The target is a putative transcriptional repressor from Vitreoscilla.

Target sequence: MTTAINRAIEIAGSQAKLAKAIGKTKQTVHSYVKGYIQIAPSTALDIENVTGVSAADLVFEPLRKNRK

Starting nanobody, numbered sequentially rather than by an antibody scheme: QVQLQESGGGLVQAGGSLRLSCAASGRSFSSIIMGWFRKAPGKEREFVAAIILPYLATYYADSVKGRFAFSRDNAKNTVYLQMNSLKPEDTAVYYCVARRETDDDGDHIFANTYWGQGTQVTVSS

Modelled complex:
């Protein structure tokens, strides 16, 4: 499964490169990938500005399926 | 906690218009993404539109682009979604959704997504 955060990482080249580009640590980007923390709206916009991946997808992608 | 109060649903004929509103209240925030999802019987929940405040970045599903548009009430943290040229396919319960960022959430460990109660939009042919 390719999540919005993984698409952003692919475009940036690596977790470390994405982290540097958005002013975060590699550990923080890893936590986004694992779902340990959620991506804040301002950070989602920063990721979009660097990678073109939609900030709305970064925040809301898990919510597009039925909830049960 | 953030509380979402939404309104503006109803019954309209195809080609008509409605305006949905969503007001976020509660704890202060440095930024918030607000938007709508919709759920029609027999279909998966679908993203409709979102806006990130204060930056005013807007996002629309392809199915609604050009027909739906955001506006904002600067004084009240209320967003409005103007829905024009409505089609029977737009019939659904529309849920306001929000996620906030606060100065206290620097670690972002438990940033929550908040949902409204839903408002019915019915478009008859």
């Amino acid at each position: 499964m390719t999540t919005a955060i993984n698409r952003a990482i692919e475009i940036a080249g690596s977790q470390a490169k994405l982290a540097k580009a958005i002013g975060k640590t590699k550990q923080t980007v890893h936590s986004y990938v694992k779902g340990y923390i959620q991506i804040a709206p301002s950070t989602a916009l920063d990721i979009e500005n660097v990678t073109g991946v939609s900030a709305a997808d970064l925040v809301f992608e898990p919510l597009r399926k039925n909830r049960k | 906690q953030v509380q979402l109060q939404e309104s503006g649903g109803g019954l309209v004929q195809a080609g008509g218009s409605l305006r949905l509103s969503c007001a976020a209240s509660g704890r202060s925030f440095s930024s918030i993404i607000m938007g709508w999802f919709r759920k029609a019987p027999g279909k998966e929940r679908e993203f409709v539109a979102a806006i990130i405040l204060p930056y005013l970045a807007t996002y629309y599903a392809d199915s609604v682009k050009g027909r739906f548009a955001f506006s904002r009430d600067n004084a009240k943290n209320t967003v409005y979604l103007q829905m024009n040229s409505l089609k029977p396919e737009d019939t659904a319960v529309y849920y306001c959704v929000a996620r906030r960022e606060t100065d206290d959430d620097g670690d972002h460990i438990f940033a929550n997504t908040y949902w409204g109660q839903g408002t019915q939009v019915t478009v008859s042919s």

All structures and binding effects here come from computation, not experiment.

## Variant 1: I52F, R99H

The binder's I52 grazes target P41 and A55, while its R99 rests against target Q38 and V59, hydrogen-bonding to the latter's backbone. Assume I52F and R99H are introduced. Is binding predicted to drop?

No, it is predicted to stay level, so the starting design remains the parent. F52 meets target P41 and L45, H99 bonds to target I39's backbone instead, and binder D107 gains hydrogen bonds. Contacts lost by binder Y55 and A111 may offset these gains.

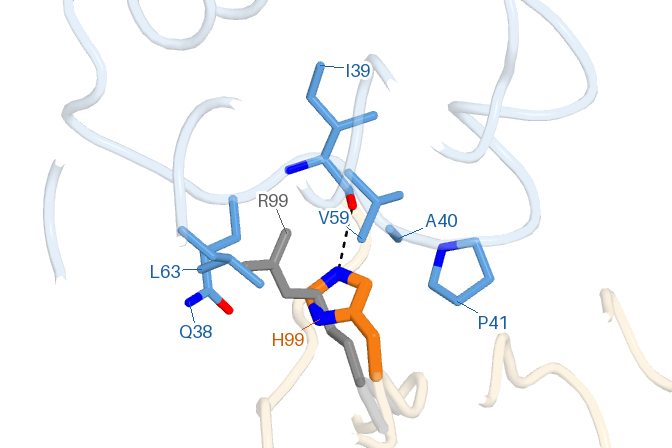
R99H is shown near target Q38, I39 and V59, with the old side chain gray, the new orange and target residues blue. Each close-up shows one of several predicted models, with close polar atoms joined by dashes; only those that persist from model to model count as bonds in the text.

## Variant 2: E101A, A111M

In CDR3, E101 touches target A40 and hydrogen-bonds to target S42, and A111's backbone bonds to target Q38. Would E101A with A111M bind any differently from the parent?

Yes, more weakly in the prediction. No reliable pose emerges, but alanine cannot reproduce glutamate's side-chain hydrogen bonds, a plausible cost.

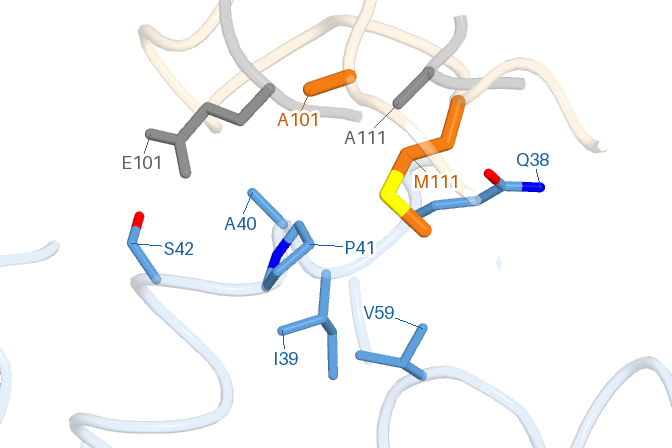
A111M and E101A appear beside target Q38, A40 and S42.

## Variant 3: S31K, Y59M

CDR1's S31 skims target P41 and S42. CDR2's Y59 hydrogen-bonds to target E48 and lies against target A55 and A56. Do S31K and Y59M give better affinity?

No, predicted affinity is far poorer, and the binder's placement is uncertain. Methionine lacks tyrosine's ring and hydroxyl, though the lysine could also contribute.

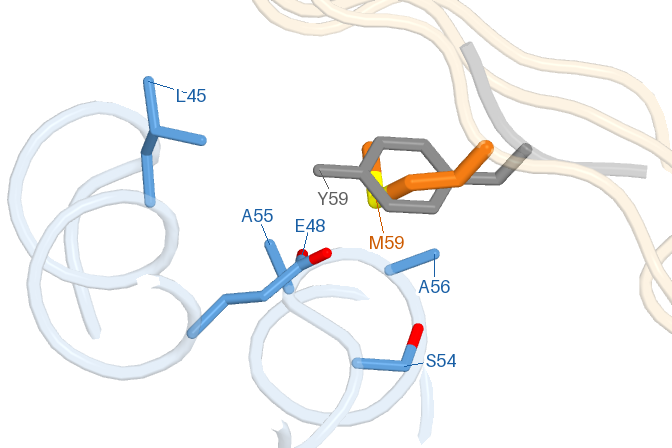
Y59M is drawn with target E48, A55 and A56.

## Variant 4: I33V, Y59D

CDR1's I33 contacts target P41, V59 and F60, while binder Y59 bonds to target E48. Is it true, as a colleague might think, that I33V with Y59D binds more poorly?

Yes, modelled binding falls. Without a trustworthy pose the cause is uncertain, but aspartate could repel target E48.

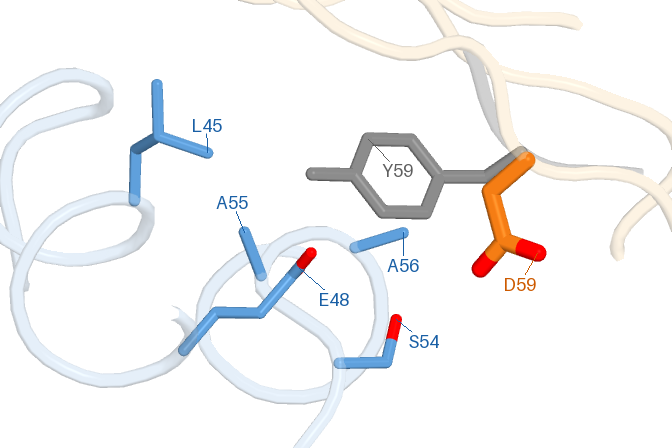
Y59D, overlaid on the parent's pose, sits near target E48 and A56.

## Variant 5: A50G, I52V, Y55L

In CDR2, A50 touches target F60, I52 brushes target P41 and A55, and Y55 meets target S42 and L45. Is the variant with A50G, I52V and Y55L predicted to bind more strongly?

No, it appears weaker, with no dependable bound structure. Shrinking these side chains together may remove too much nonpolar surface.

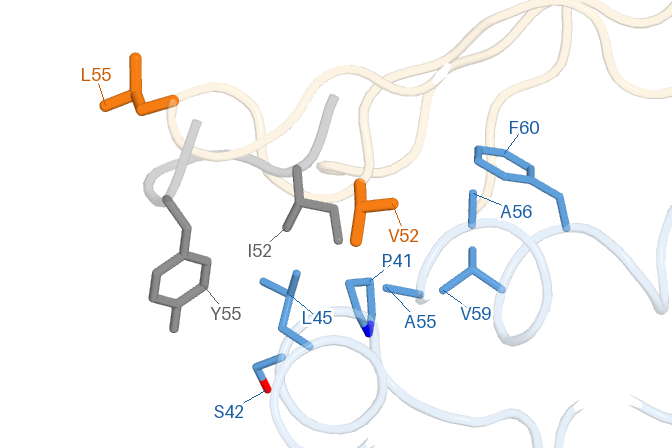
I52V and Y55L are shown with target P41, S42 and L45.

## Variant 6: I32L, N112L

CDR1's I32 and CDR3's N112 only graze target P41 and Q38, respectively. How would you describe the impact of I32L and N112L on binding?

Negative, the prediction suggests. L32 stays marginal and L112 makes no lasting contact. The cost may be indirect: binder A111 loses its bond to target Q38, and binder W115 leaves target R67.

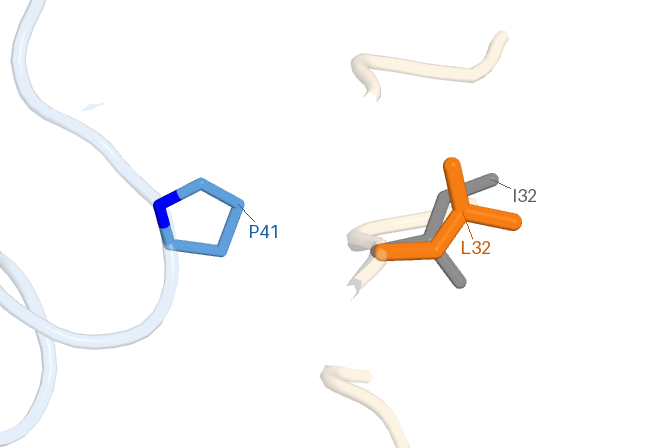
I32L appears beside target P41.

## Variant 7: S31Y, E101L

Binder S31 skims target P41 and S42, while binder E101 bonds to that serine's backbone and side chain. Assume S31Y and E101L are introduced. Is binding predicted to drop?

Yes, steeply, and no convincing pose remains. Leucine cannot accept those hydrogen bonds, and tyrosine might crowd the same spot.

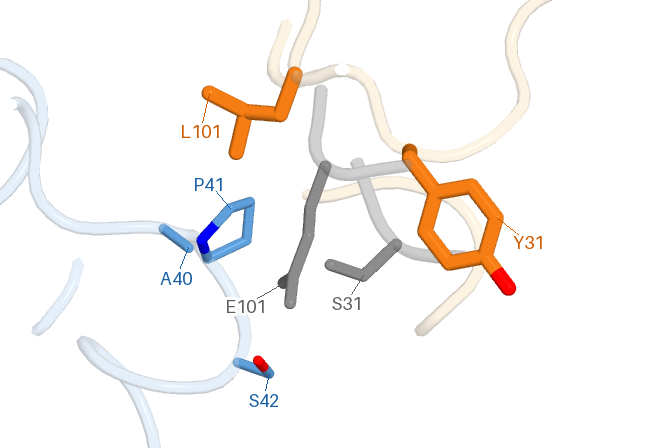
E101L and S31Y are drawn with target A40, P41 and S42.

## Variant 8: I52F, R99I, A111V

Binder I52 scarcely reaches target P41 and A55, while binder R99 and A111 hydrogen-bond to target V59 and Q38, respectively. Would I52F, R99I and A111V change binding?

Yes, it is predicted to strengthen, and this becomes the parent. F52 nestles among target P41, L45, A55, A56 and V59. I99 meets target P41 and F60, and V111 meets target Q38 and A40. Binder D107 also bonds to target K24 and T25.

Fuller hydrophobic packing probably outweighs the lost hydrogen bonds. Variant 1 also carries I52F without a gain, so the combination seems to matter.

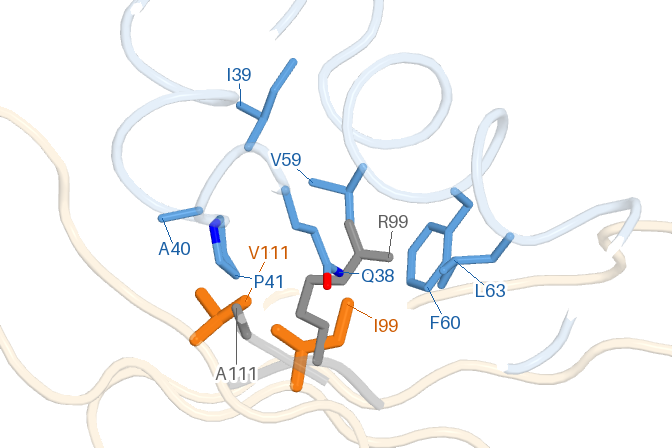
R99I and A111V appear among target Q38, A40, P41 and F60.

## Variant 9: Y59V, E101Y, I109K

Binder Y59 and E101 bond to target E48 and S42, respectively, and CDR3's I109 rests on target A40. Do Y59V, E101Y and I109K improve affinity?

No, computed affinity is far poorer, with the pose unresolved. Disturbing both polar anchors at once is a likely cause.

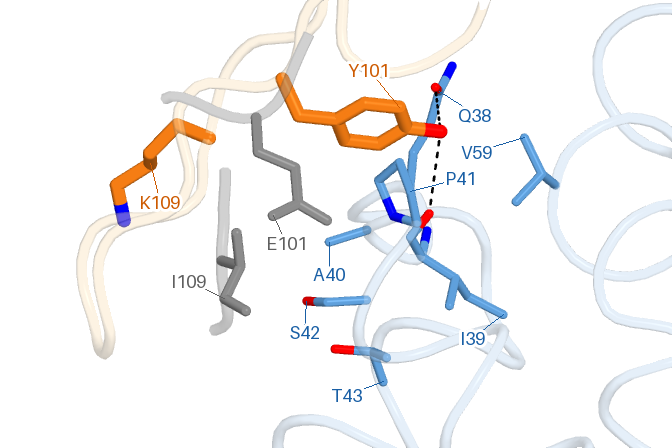
E101Y and I109K are shown near target A40, S42 and T43.

## Variant 10: F52V, E101L, D107Q

Binder F52 covers the hydrophobic patch around target P41, E101 bonds to target S42, and D107 bonds to target K24, T25 and T28. A colleague expects F52V, E101L and D107Q to weaken binding. Do you agree?

The prediction does, by a wide margin. The binder cannot be placed reliably, and lost packing and lost hydrogen bonds could both be responsible.

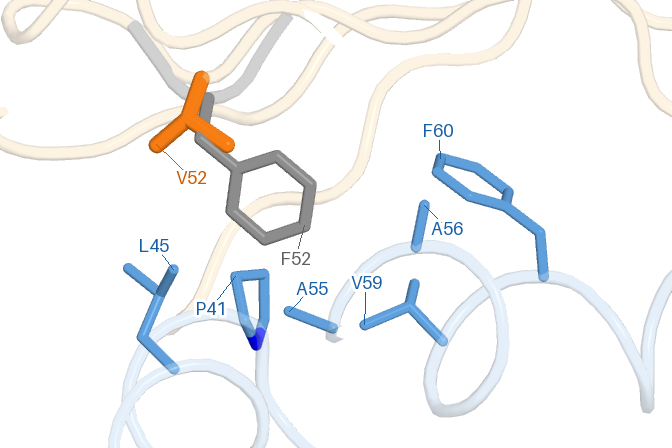
F52V, overlaid on the parent's pose, appears with target P41, L45 and V59.

## Variant 11: I33W, E101G, I109E

Binder I33 touches target P41, V59 and F60, E101 bonds to target S42, and I109 touches target A40. Are I33W, E101G and I109E predicted to strengthen binding?

No, it appears weaker. W33 spreads across the hydrophobic patch and bonds to target P41's backbone, while E109 forms a salt bridge with target K24. But G101 gives up target S42, and binder F52 loses target A55, A56 and V59, suggesting that tryptophan displaces existing packing.

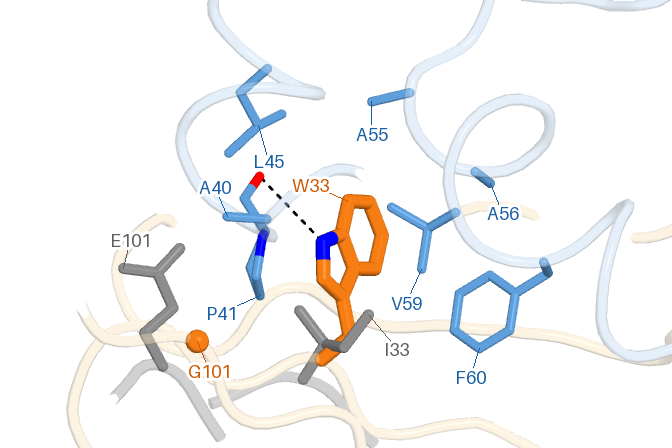
I33W and E101G are drawn with target P41, L45, V59 and F60.

## Variant 12: V97W, I99S, V111I

In CDR3, V97 touches target F60, I99 touches target P41 and F60, and V111 touches target Q38 and A40. What impact would V97W, I99S and V111I have?

A strongly negative one, as modelled. W97 adds target L63 and I111 adds target P41, but S99 loses target F60. A small polar residue probably leaves this hydrophobic surface poorly covered, though tryptophan's bulk may also hurt.

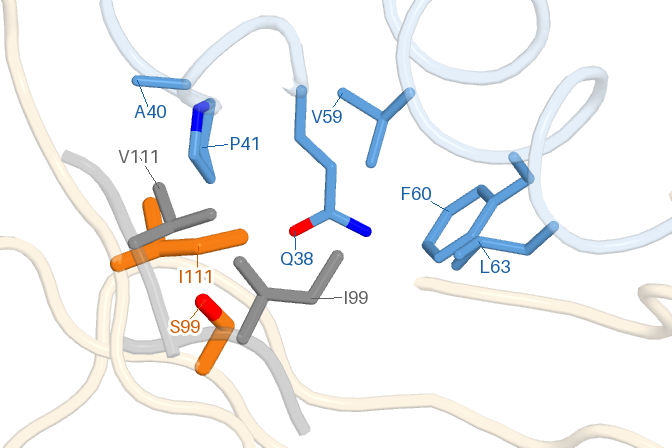
V111I and I99S appear near target Q38, P41 and F60.

## Variant 13: V97W, D107S

Binder V97 sits against target F60, and binder D107 bonds to target K24, T25 and T28. Suppose V97W and D107S are introduced. Is binding predicted to drop?

Yes, sharply, leaving no credible pose. Serine may be too short to replace aspartate. V97W also recurs in a large loss, although it is not tested alone.

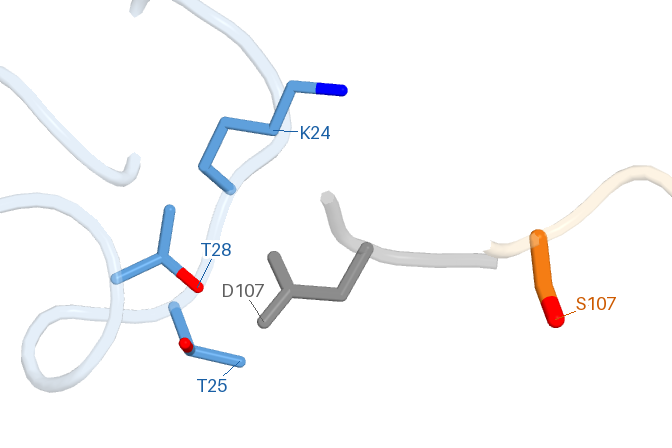
D107S, overlaid on the parent's pose, is shown with target K24, T25 and T28.

## Variant 14: I32A, Y55T

Binder I32 now has no consistent target contact, and binder Y55 leans on target L45. Would I32A with Y55T bind any differently?

Yes, more strongly by prediction, making this the parent. A32 still lacks stable contact, and T55 only brushes target L45. The contacts do not explain the gain.

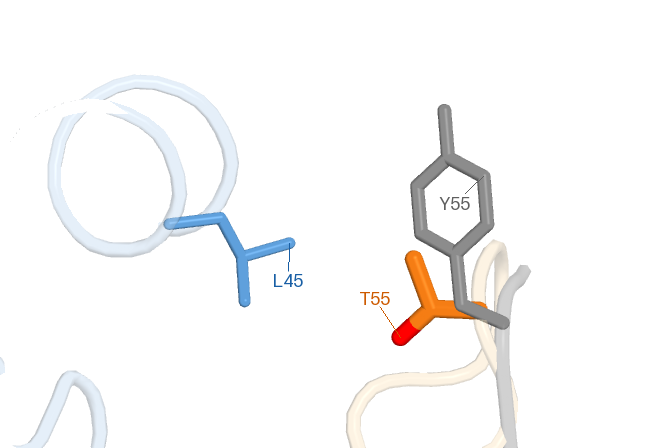
Y55T appears beside target L45.

## Variant 15: I33A, P54S, D103P

Binder I33 contacts target P41, V59 and F60, whereas CDR2's P54 and CDR3's D103 have no regular target partners. Do I33A, P54S and D103P give better affinity?

Yes, predicted affinity improves, and all three carry forward. A33 keeps target P41 and F60, S54 grazes target L45, and P103 stays unengaged. Binder A32, F52 and D107 gain packing against target P41, F60 and K24, respectively. Alanine may allow a closer fit, or the proline changes may reshape the loops.

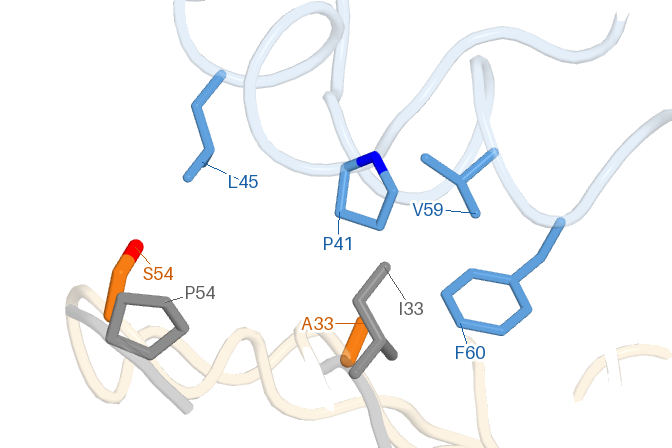
I33A and P54S are drawn with target P41, L45 and F60.

## Variant 16: F52V, S54N, D107Y

Binder F52 spans the hydrophobic patch, S54 skims target L45, and D107 holds target K24, T25 and T28. Is a colleague justified in expecting poorer binding from F52V, S54N and D107Y?

Yes, computed binding is far poorer. V52 retains only target L45, which N54 also touches, and Y107 has no steady partner. Losing aromatic packing and hydrogen bonds together probably explains the fall.

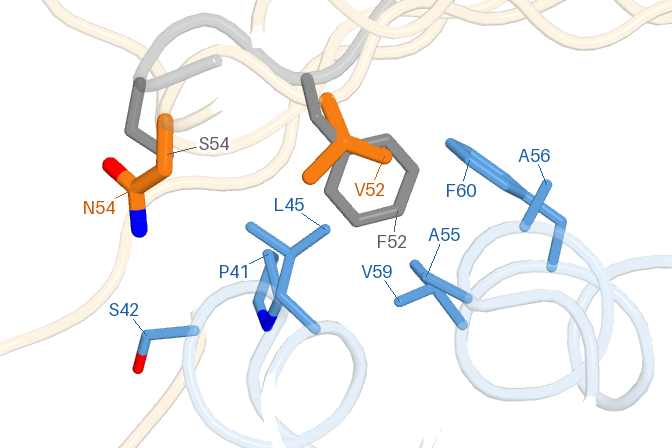
F52V and S54N appear among target P41, L45 and V59.

## Variant 17: T55Q, Y59E, I109L

Binder T55 brushes target L45, Y59 bonds to target E48, and I109 touches target A40. Are T55Q, Y59E and I109L predicted to tighten binding?

No, it appears to weaken. Q55 rests against target L45 and L109 keeps target A40, but E59 trades a hydrogen bond for a negative charge near target E48, making repulsion the likeliest cause.

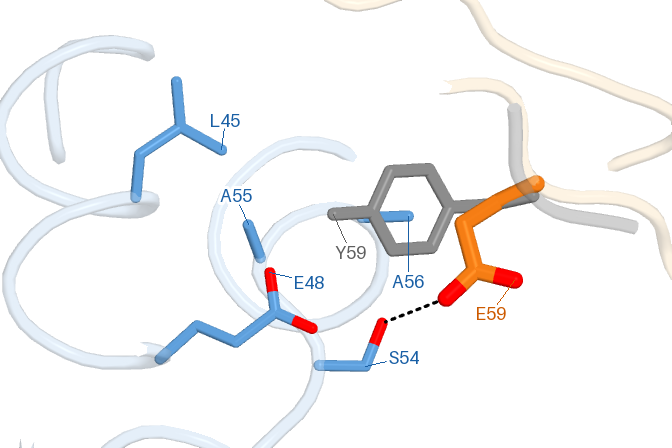
Y59E is shown with target E48 and A56.

## What the target favors

Variant 15 is the best overall, predicted to bind far better than the start. It carries I32A, I33A, I52F, P54S, Y55T, R99I, D103P and A111V.

Final sequence: QVQLQESGGGLVQAGGSLRLSCAASGRSFSSAAMGWFRKAPGKEREFVAAIFLSTLATYYADSVKGRFAFSRDNAKNTVYLQMNSLKPEDTAVYYCVAIRETPDDGDHIFVNTYWGQGTQVTVSS

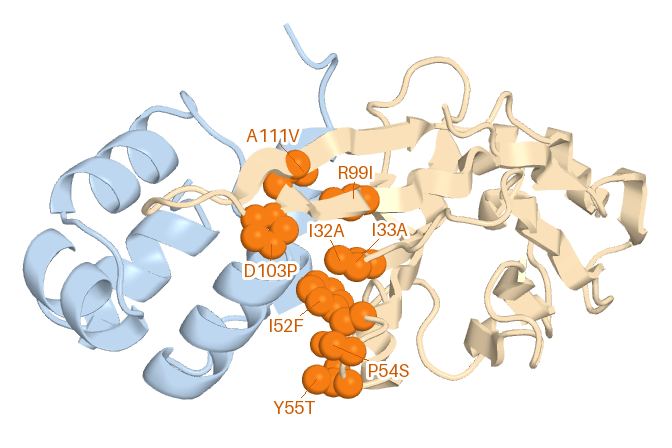
The final complex shows the target pale blue, the binder pale orange and side chains changed from the start as orange spheres.

The predictions favor hydrophobic cover over target P41, V59 and F60: an aromatic ring at binder position 52, isoleucine at 99, and compact side chains at 33, 50 and 97. Framework F37 and F47 also enclose target F60, while binder V111 covers target Q38 and A40.

Around this core, they favor keeping binder Y59 for target E48, binder E101 for target S42, and binder D107 for target K24, T25 and T28. Because swaps always come in groups, each preference is an inference. On that basis, the predictions argue against replacing these hydrogen-bonding residues, especially with an acid at binder position 59, and against valine at 52, tryptophan at 33 or 97, and serine at 99.